# Substitutions in a minibinder against a Zymobacter STAS domain protein

The target was the anti-sigma-factor antagonist (STAS) domain protein from Zymobacter.

Target sequence: MNAQATMEQGRVTMDAGRQVLSLQGPVSFDTAALLADEGCRLLKQVAPETAVSIDARGVQHSSSATLTVVLEWWRALNARQLRLKDVLLPEQMRPLVALSGLNRILPER

Starting binder sequence: SSSSSSKKKKAFANLVKRLLRSYLKQAKKSDDPEIKALPDKIEAVLEALDKGPSEKALDAGIAVLIAYAALQ

A model of the two together, with the target as the first chain:
């Protein structure tokens, strides 16, 4: 059941009851597009006008690839007439967020 | 039919370009002076990425994506 590949793979999950789209594990330039597309696919199952949270606090290797996934999910939310409730990012991303000014959309700053 | 790291990196570049095109469309419609200053930069990065997804072009594209998002 446990394969070495599953220990190093990023993961996208949707908690439809809580309306939370989560990103967990490693995210790299090699995996970001797949993870972005998976989240967009899950968003297609959400009813219009729903407020959705993005939770990336489970990401193990914070980088600009993670932010790119989050930005693509935000684009997809808007395209589907969904609302962004909040975005939760890992603590190690705070310097990148502060330098970029993204803290305007993050509830934890 | 092989799945390779090169295809995934090309897919990442296409993701960056898709976001940039979406932001370009928004920027051209915006009344915000800071956002209206961005289309020329976005177009330049898109042109660079169209020539090939070099590390420098990807880094520039990601920086522009992040800067644009921060203005929303």
């Amino acid at each position: 059941m446990n394969a070495q590949a599953t220990m190093e793979q990023g993961r996208v999950t949707m908690d439809a009851g809580r309306q939370v789209l989560s990103l967990q594990g490693p995210v790299s330039f090699d995996t970001a597009a797949l993870l972005a597309d998976e989240g967009c696919r899950l968003l297609k199952q959400v009813a219009p006008e729903t407020a959705v949270s993005i939770d990336a606090r489970g990401v193990q290797h914070s980088s600009s690839a993670t932010l790119t996934v989050v930005l693509e999910w935000w684009r997809a939310l808007n395209a589907r007439q969904l609302r962004l409730k909040d975005v939760l990012l890992p603590e190690q991303m705070r310097p990148l967020v502060a330098l970029s000014g993204l803290n305007r959309i993050l509830p934890e700053r | 039919s092989s799945s390779s790291s090169s295809k995934k990196k090309k897919a990442f570049a296409n993701l960056v370009k898709r976001l940039l095109r979406s932001y370009l469309k928004q920027a051209k419609k915006s009344d915000d002076p800071e956002i209206k200053a961005l289309p020329d930069k976005i177009e330049a990065v898109l042109e660079a990425l169209d020539k090939g997804p070099s590390e420098k072009a990807l880094d520039a594209g990601i920086a522009v994506l992040i800067a644009y998002a921060a203005l929303q």

All structures and binding outcomes reported here were computed by a model, and none was measured.

## The contact face of binder helices 1 and 3

The predicted effect of V16F and A70S together, judged against the starting sequence, was a large reduction in binding. Binder V16, in helix 1, had only grazed target T68, while A70, in helix 3, had packed against target G101 and made a backbone hydrogen bond to R104. The variant could not be placed reliably on the target. A bulky ring at position 16 or a hydroxyl at position 70 may have disturbed the fit, but their effects could not be separated. The starting design remained the parent sequence, the one on which further substitutions were made.

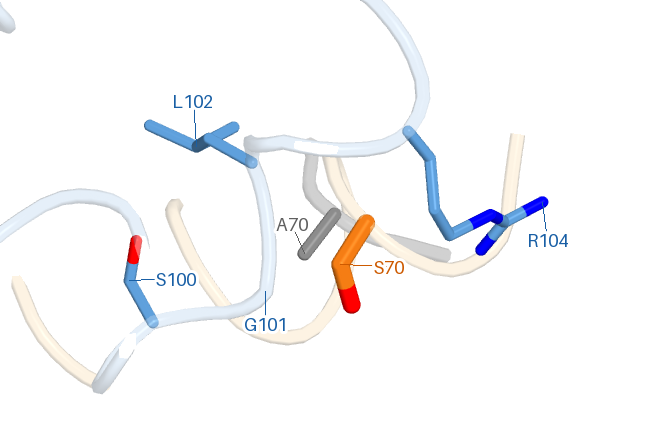
A70S near target S100, G101, L102 and R104, with the variant laid onto the parent's pose and the old side chain in gray, the new one in orange and target residues in blue. The close-ups each come from a single predicted structure, whose polar contacts are dashed; the text counts only contacts that most of the models share.

According to the model, I62L likely diminished binding. Leucine at this helix 3 position lay against target F29 and S64, as isoleucine had, but the backbone hydrogen bond from binder A70 to target R104 was lost. The two side chains differ only in branching, so a small change in shape may have shifted the helix enough to affect a distant contact. I62 was retained.

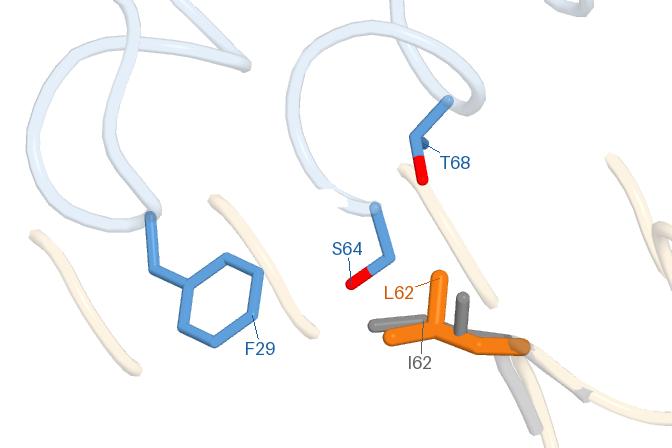
I62L with target F29, S64 and T68.

The L19K variant showed sharply reduced predicted binding. Binder L19, in helix 1, had rested against target L71, E72 and R75, and with lysine there the model found no dependable pose. Although E72 offered a possible charge partner, the lysine would probably have been partly buried near L71 and close to the positive R75. The substitution was discarded.

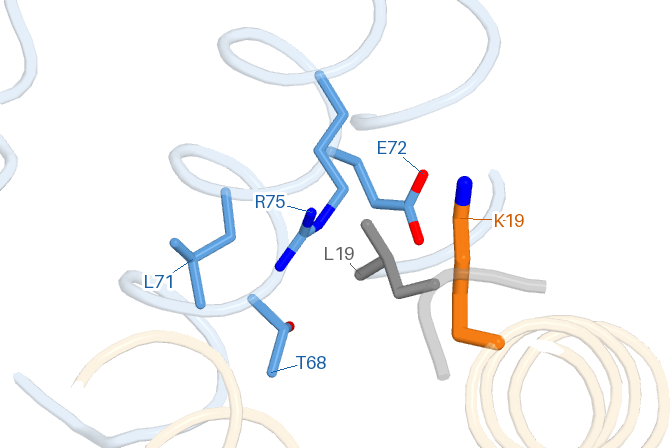
L19K with target T68, L71, E72 and R75.

The combined effect of A11V and L71G on modelled binding was a large reduction. Both binder residues had been marginal to the interface, with A11 brushing target A33 and binder L71 brushing target R104. The variant's position on the target was uncertain, which the loss of such light contacts did not readily explain. Valine and glycine both favor helices less than the residues they replaced, so either may have weakened the binder's own structure. Neither was kept.

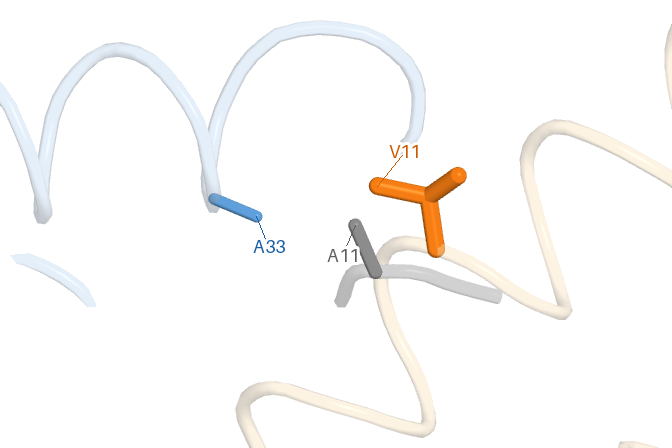
A11V with target A33.

The model indicated that R18L likely weakened binding severely. Binder R18, in helix 1, had formed salt bridges with target D37 and E72, while also lying near the like-charged R75. Leucine could neither repel R75 nor pair with the acids, and the variant had no well-defined binding mode. In this parent sequence, the charge pairing appeared to be worth more than the repulsion cost, and R18 stayed.

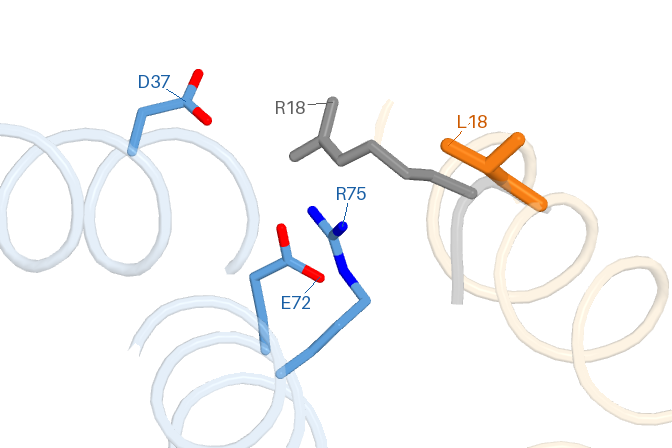
R18L with target D37, E72 and R75.

## The target surface from T68 to R75 and around R104

The L65F variant showed much poorer computed binding. Binder L65, in helix 3, had made only light contact with target T68 and L71. Phenylalanine might have filled that space, but no credible complex emerged. The rigid ring may have been too large for the gap or for the binder's own core, and the parent sequence was unchanged.

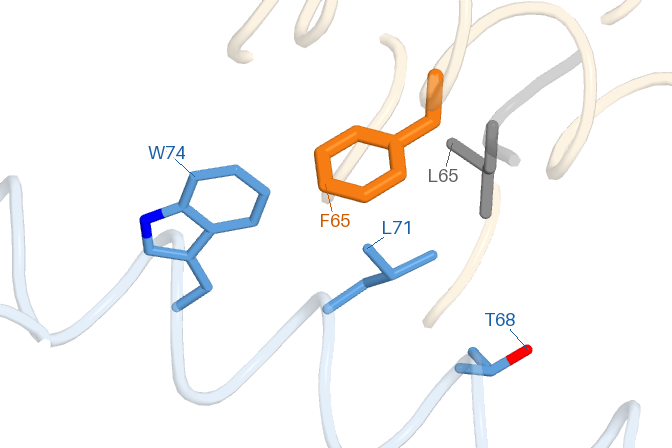
L65F with target T68, L71 and W74.

Against the parent sequence, the predicted effect of A69I with Q72E was a steep reduction in binding. Binder A69 had sat against target L71, whereas Q72, the binder's last residue, had no consistent partner. The model could not settle on a pose for the variant. Crowding by the branched isoleucine was a plausible cause, although the added negative charge could not be ruled out. Both substitutions were dropped.

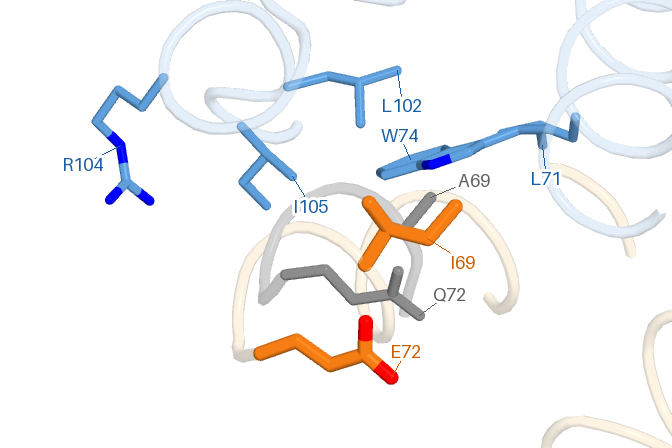
A69I and Q72E with target L71, W74, L102, R104 and I105.

From the model's output, L15M likely lowered binding. Binder L15, in helix 1, had nestled among target A33, A36, T68 and E72, and the methionine variant lacked a trustworthy pose. Methionine is also nonpolar, but it is unbranched and more flexible, so it may have filled this site less snugly. Leucine was retained.

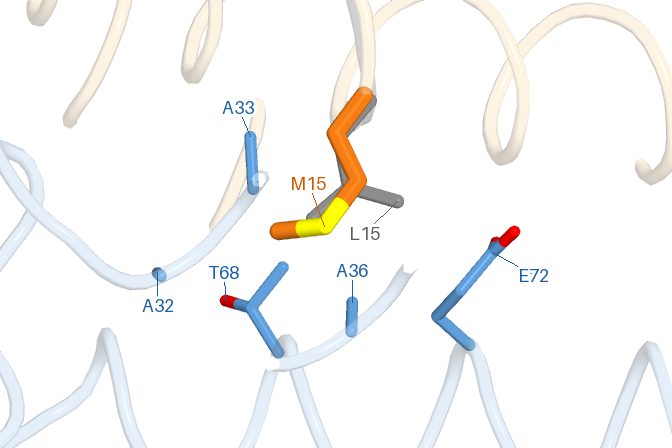
L15M with target A32, A33, A36, T68 and E72.

The A69R variant showed reduced binding in the prediction. Where alanine had touched target L71, arginine reached to target W74 and L102, and binder S22 lost its contact with target R75. The new contacts evidently did not compensate, perhaps because they placed a long, charged side chain on a largely nonpolar patch. Together with the A69I variant, this suggested that position 69 suited a small residue, and alanine stayed.

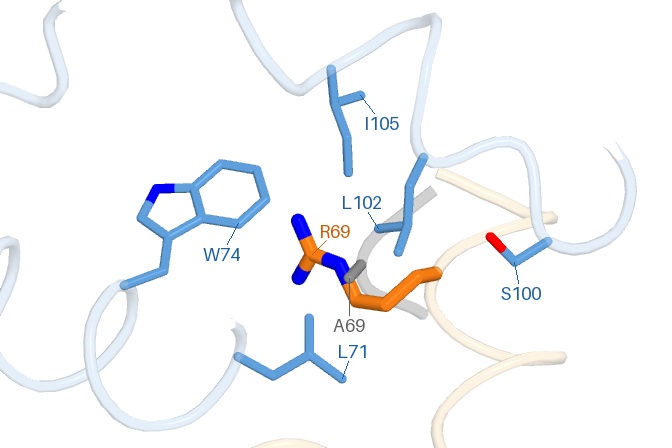
A69R with target L71, W74, S100, L102 and I105.

The computed effect of binder L71F, relative to the parent sequence, was a reduction in binding. The leucine had been at the fringe of target R104, and phenylalanine made no lasting contact with the target. The larger ring thus added nothing to the interface, though so small a change in contacts did not fully account for the decline. It was not carried forward.

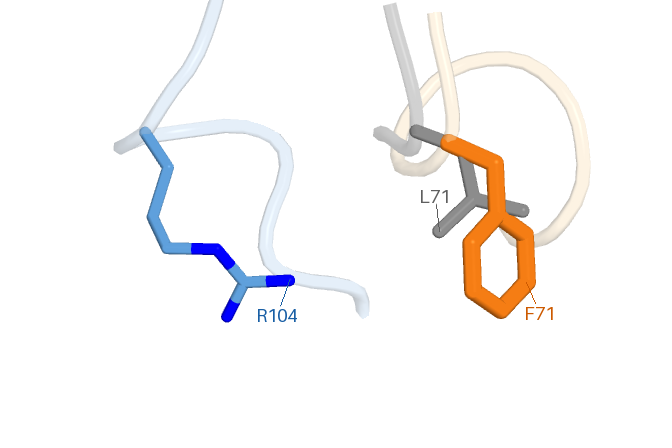
Binder L71F with target R104.

According to the model, L19M likely enhanced binding. Methionine kept leucine's contacts with target L71 and E72 and touched T68 in place of R75. Elsewhere, binder Y23 came to lie against target R75, and binder A69 and Q72 against W74. Binder L15 lost contact with T68 and S22 with R75, while R18 no longer sat close to R75's like charge.

Methionine and lysine are both long and flexible, so their opposite outcomes suggested that position 19 needed an uncharged side chain, with flexibility perhaps helping the helices settle. The L19M variant became the parent sequence.

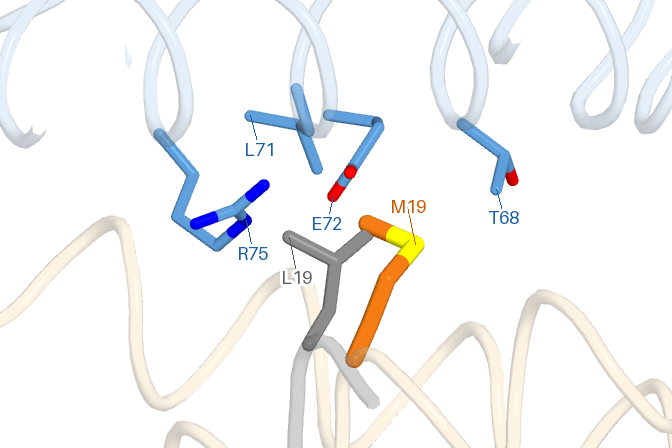
L19M with target T68, L71, E72 and R75.

## Around target F29

The I62L variant, now made in the M19 background, showed greatly reduced predicted binding. Isoleucine had still packed against target F29 and S64, but this time leucine left the model without a reliable pose. A decline in both backgrounds strengthened the inference that leucine's shape fitted this site poorly. The substitution was again discarded.

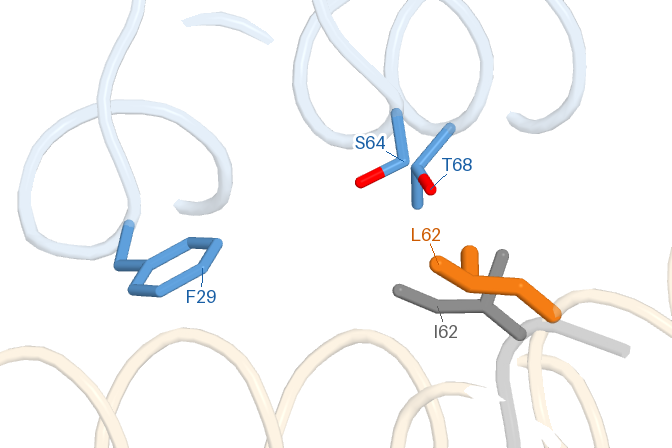
I62L in the M19 background, with target F29, S64 and T68.

The effect of F12T on modelled binding, judged against the parent sequence, was an improvement. The phenylalanine, in binder helix 1, had packed against target F29, A32 and T68. Threonine kept the F29 contact and added hydrogen bonds to the target backbone at F29 and A33. Binder S5 gained a hydrogen bond to target D30, and K9 came to rest against F29 and D30. In exchange, L15 lost contact with target A33 and A36, and R18 lost its salt bridge to D37.

The smaller side chain probably let the start of helix 1 approach the F29–D30 loop, while its hydroxyl could engage backbone groups that an aromatic ring could not. F12T was added to the parent sequence.

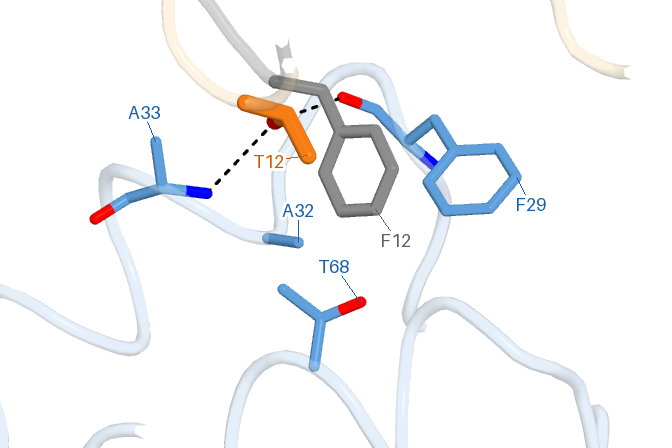
F12T with target F29, A32, A33 and T68.

The model indicated that D59E likely strengthened binding. Like aspartate, glutamate at this helix 3 position lay against target F29 and hydrogen-bonded to S64, so the contact changes were elsewhere. Binder K9 went from packing against target D30 to forming a salt bridge with it, I62 against F29 and Y23 against R75 registered as gains, and M19 lost contact with target L71. Glutamate's extra methylene and greater helix propensity may have allowed better seating, although its own contacts did not explain the gain. D59E was carried forward.

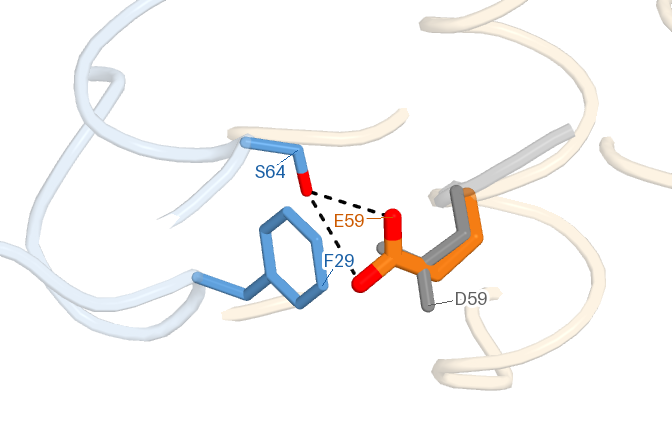
D59E with target F29 and S64.

The variant combining Y23F and I62A showed improved predicted binding. Phenylalanine in helix 1 lay against target R75 as tyrosine had, indicating that this contact did not need the hydroxyl. Alanine still touched target F29 and S64 despite its smaller size. Binder M19 and A69 both regained contact with target L71, while K9 left F29 and E59 lost its hydrogen bond to S64.

Less bulk at position 62 may have let helix 3 sit closer, which would be consistent with the poor fit of leucine there. Neither substitution was tested alone, however, so the gain belonged to the pair. Both entered the parent sequence.

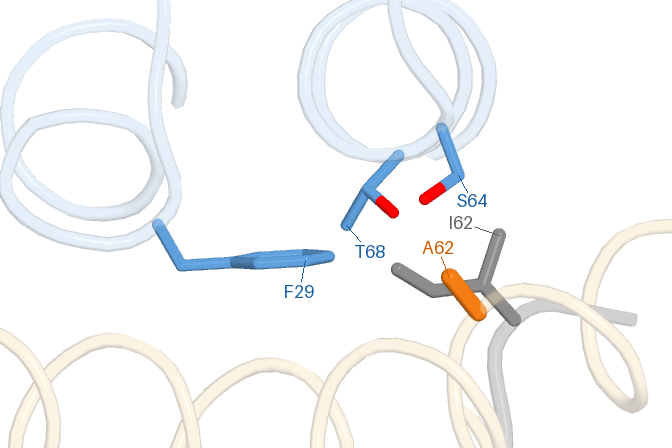
I62A with target F29, S64 and T68.

## Polar contacts along binder helix 1

The predicted effect of S22D on binding was essentially neutral. In the parent sequence, binder S22 hydrogen-bonded to target R75, and aspartate turned this into a salt bridge. At a probably exposed position, the added attraction may have been offset by competition with water and aspartate's poor helix propensity. Serine was retained.

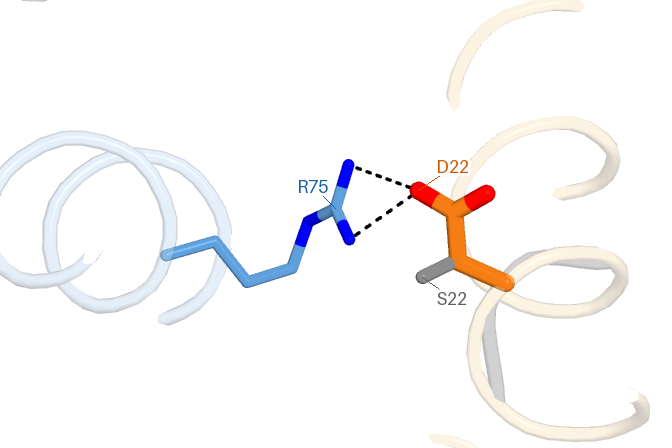
S22D with target R75.

From the model's output, K8G likely had little effect on binding. Binder K8 had rested against target D30, whereas glycine only skimmed F29 and D30. The neighboring binder K9 gained packing against both residues and may have made up for the missing side chain. With no clear benefit, the substitution was not adopted.

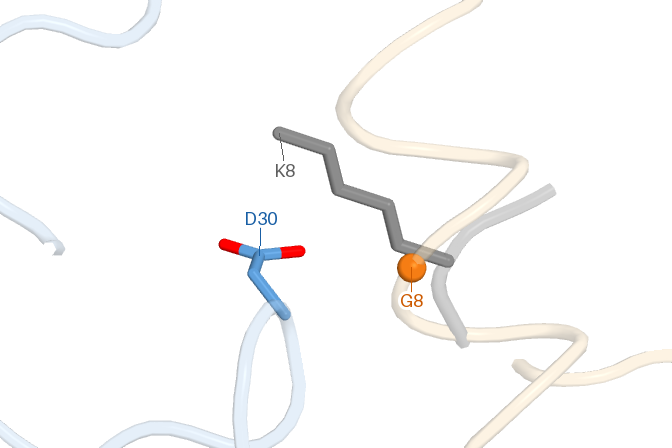
K8G with target D30.

The variant carrying S4P and K8G showed roughly unchanged computed binding. Neither serine nor proline at position 4 made a steady contact with the target. Glycine again came only lightly against target F29 and D30, and binder K9 again packed on both, this time losing its salt bridge to D30. The start of helix 1 thus appeared to tolerate some rearrangement, and the parent sequence was kept.

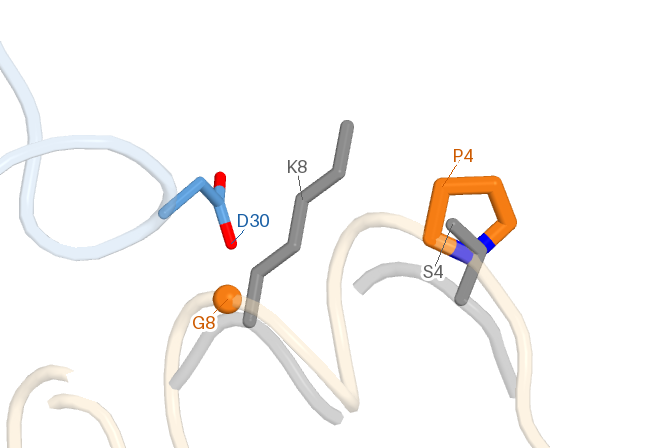
S4P and K8G with target D30.

## The interface as a whole

The best design carried F12T, L19M, Y23F, D59E and I62A. It was predicted to bind far better than the starting design, and its interface was modelled with confidence.

Final binder sequence: SSSSSSKKKKATANLVKRMLRSFLKQAKKSDDPEIKALPDKIEAVLEALDKGPSEKALEAGAAVLIAYAALQ

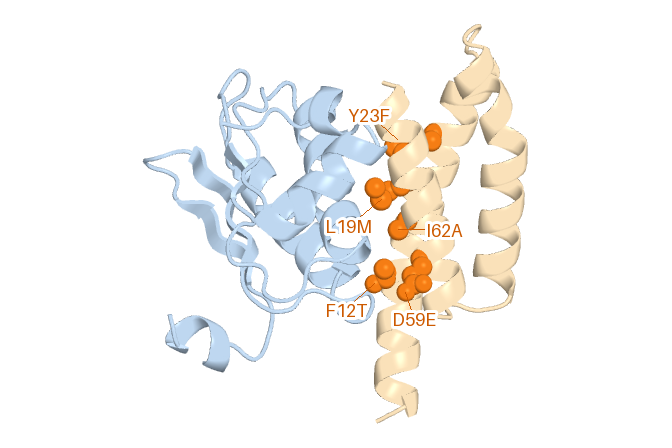
The final complex, with the target in pale blue, the binder in pale orange and the side chains that differ from the starting design as orange spheres.

The predictions favored a binder that surrounded target F29 with T12, E55, L58, E59 and A62. A small hydroxyl-bearing residue at position 12 reached the target backbone, glutamate did better than aspartate at 59, and alanine suited 62, at least alongside F23. Binder S5, K8 and K9 met the adjacent target D30, although K8 appeared dispensable.

Farther along, the model favored leucine at 15 against target E72 and flexible, uncharged methionine at 19 against target L71, E72 and R75. Target R75 also accepted an aromatic ring at 23 and either serine or aspartate at 22. On helix 3, nonpolar I66 covered target L67 and L102, small A69 met target L71, and A70 lay against G101 with a backbone hydrogen bond to R104, while the terminal Q72 rested on W74.

The predictions argued against charge at binder position 19, methionine at 15, leucine at 62, phenylalanine at 65 or 71, and large side chains at 69. Replacing R18 with leucine was also unfavorable in the starting design, although its salt bridges were absent from the final interface. Overall, the model favored a close fit of modest side chains, with polar groups placed where the target offered partners.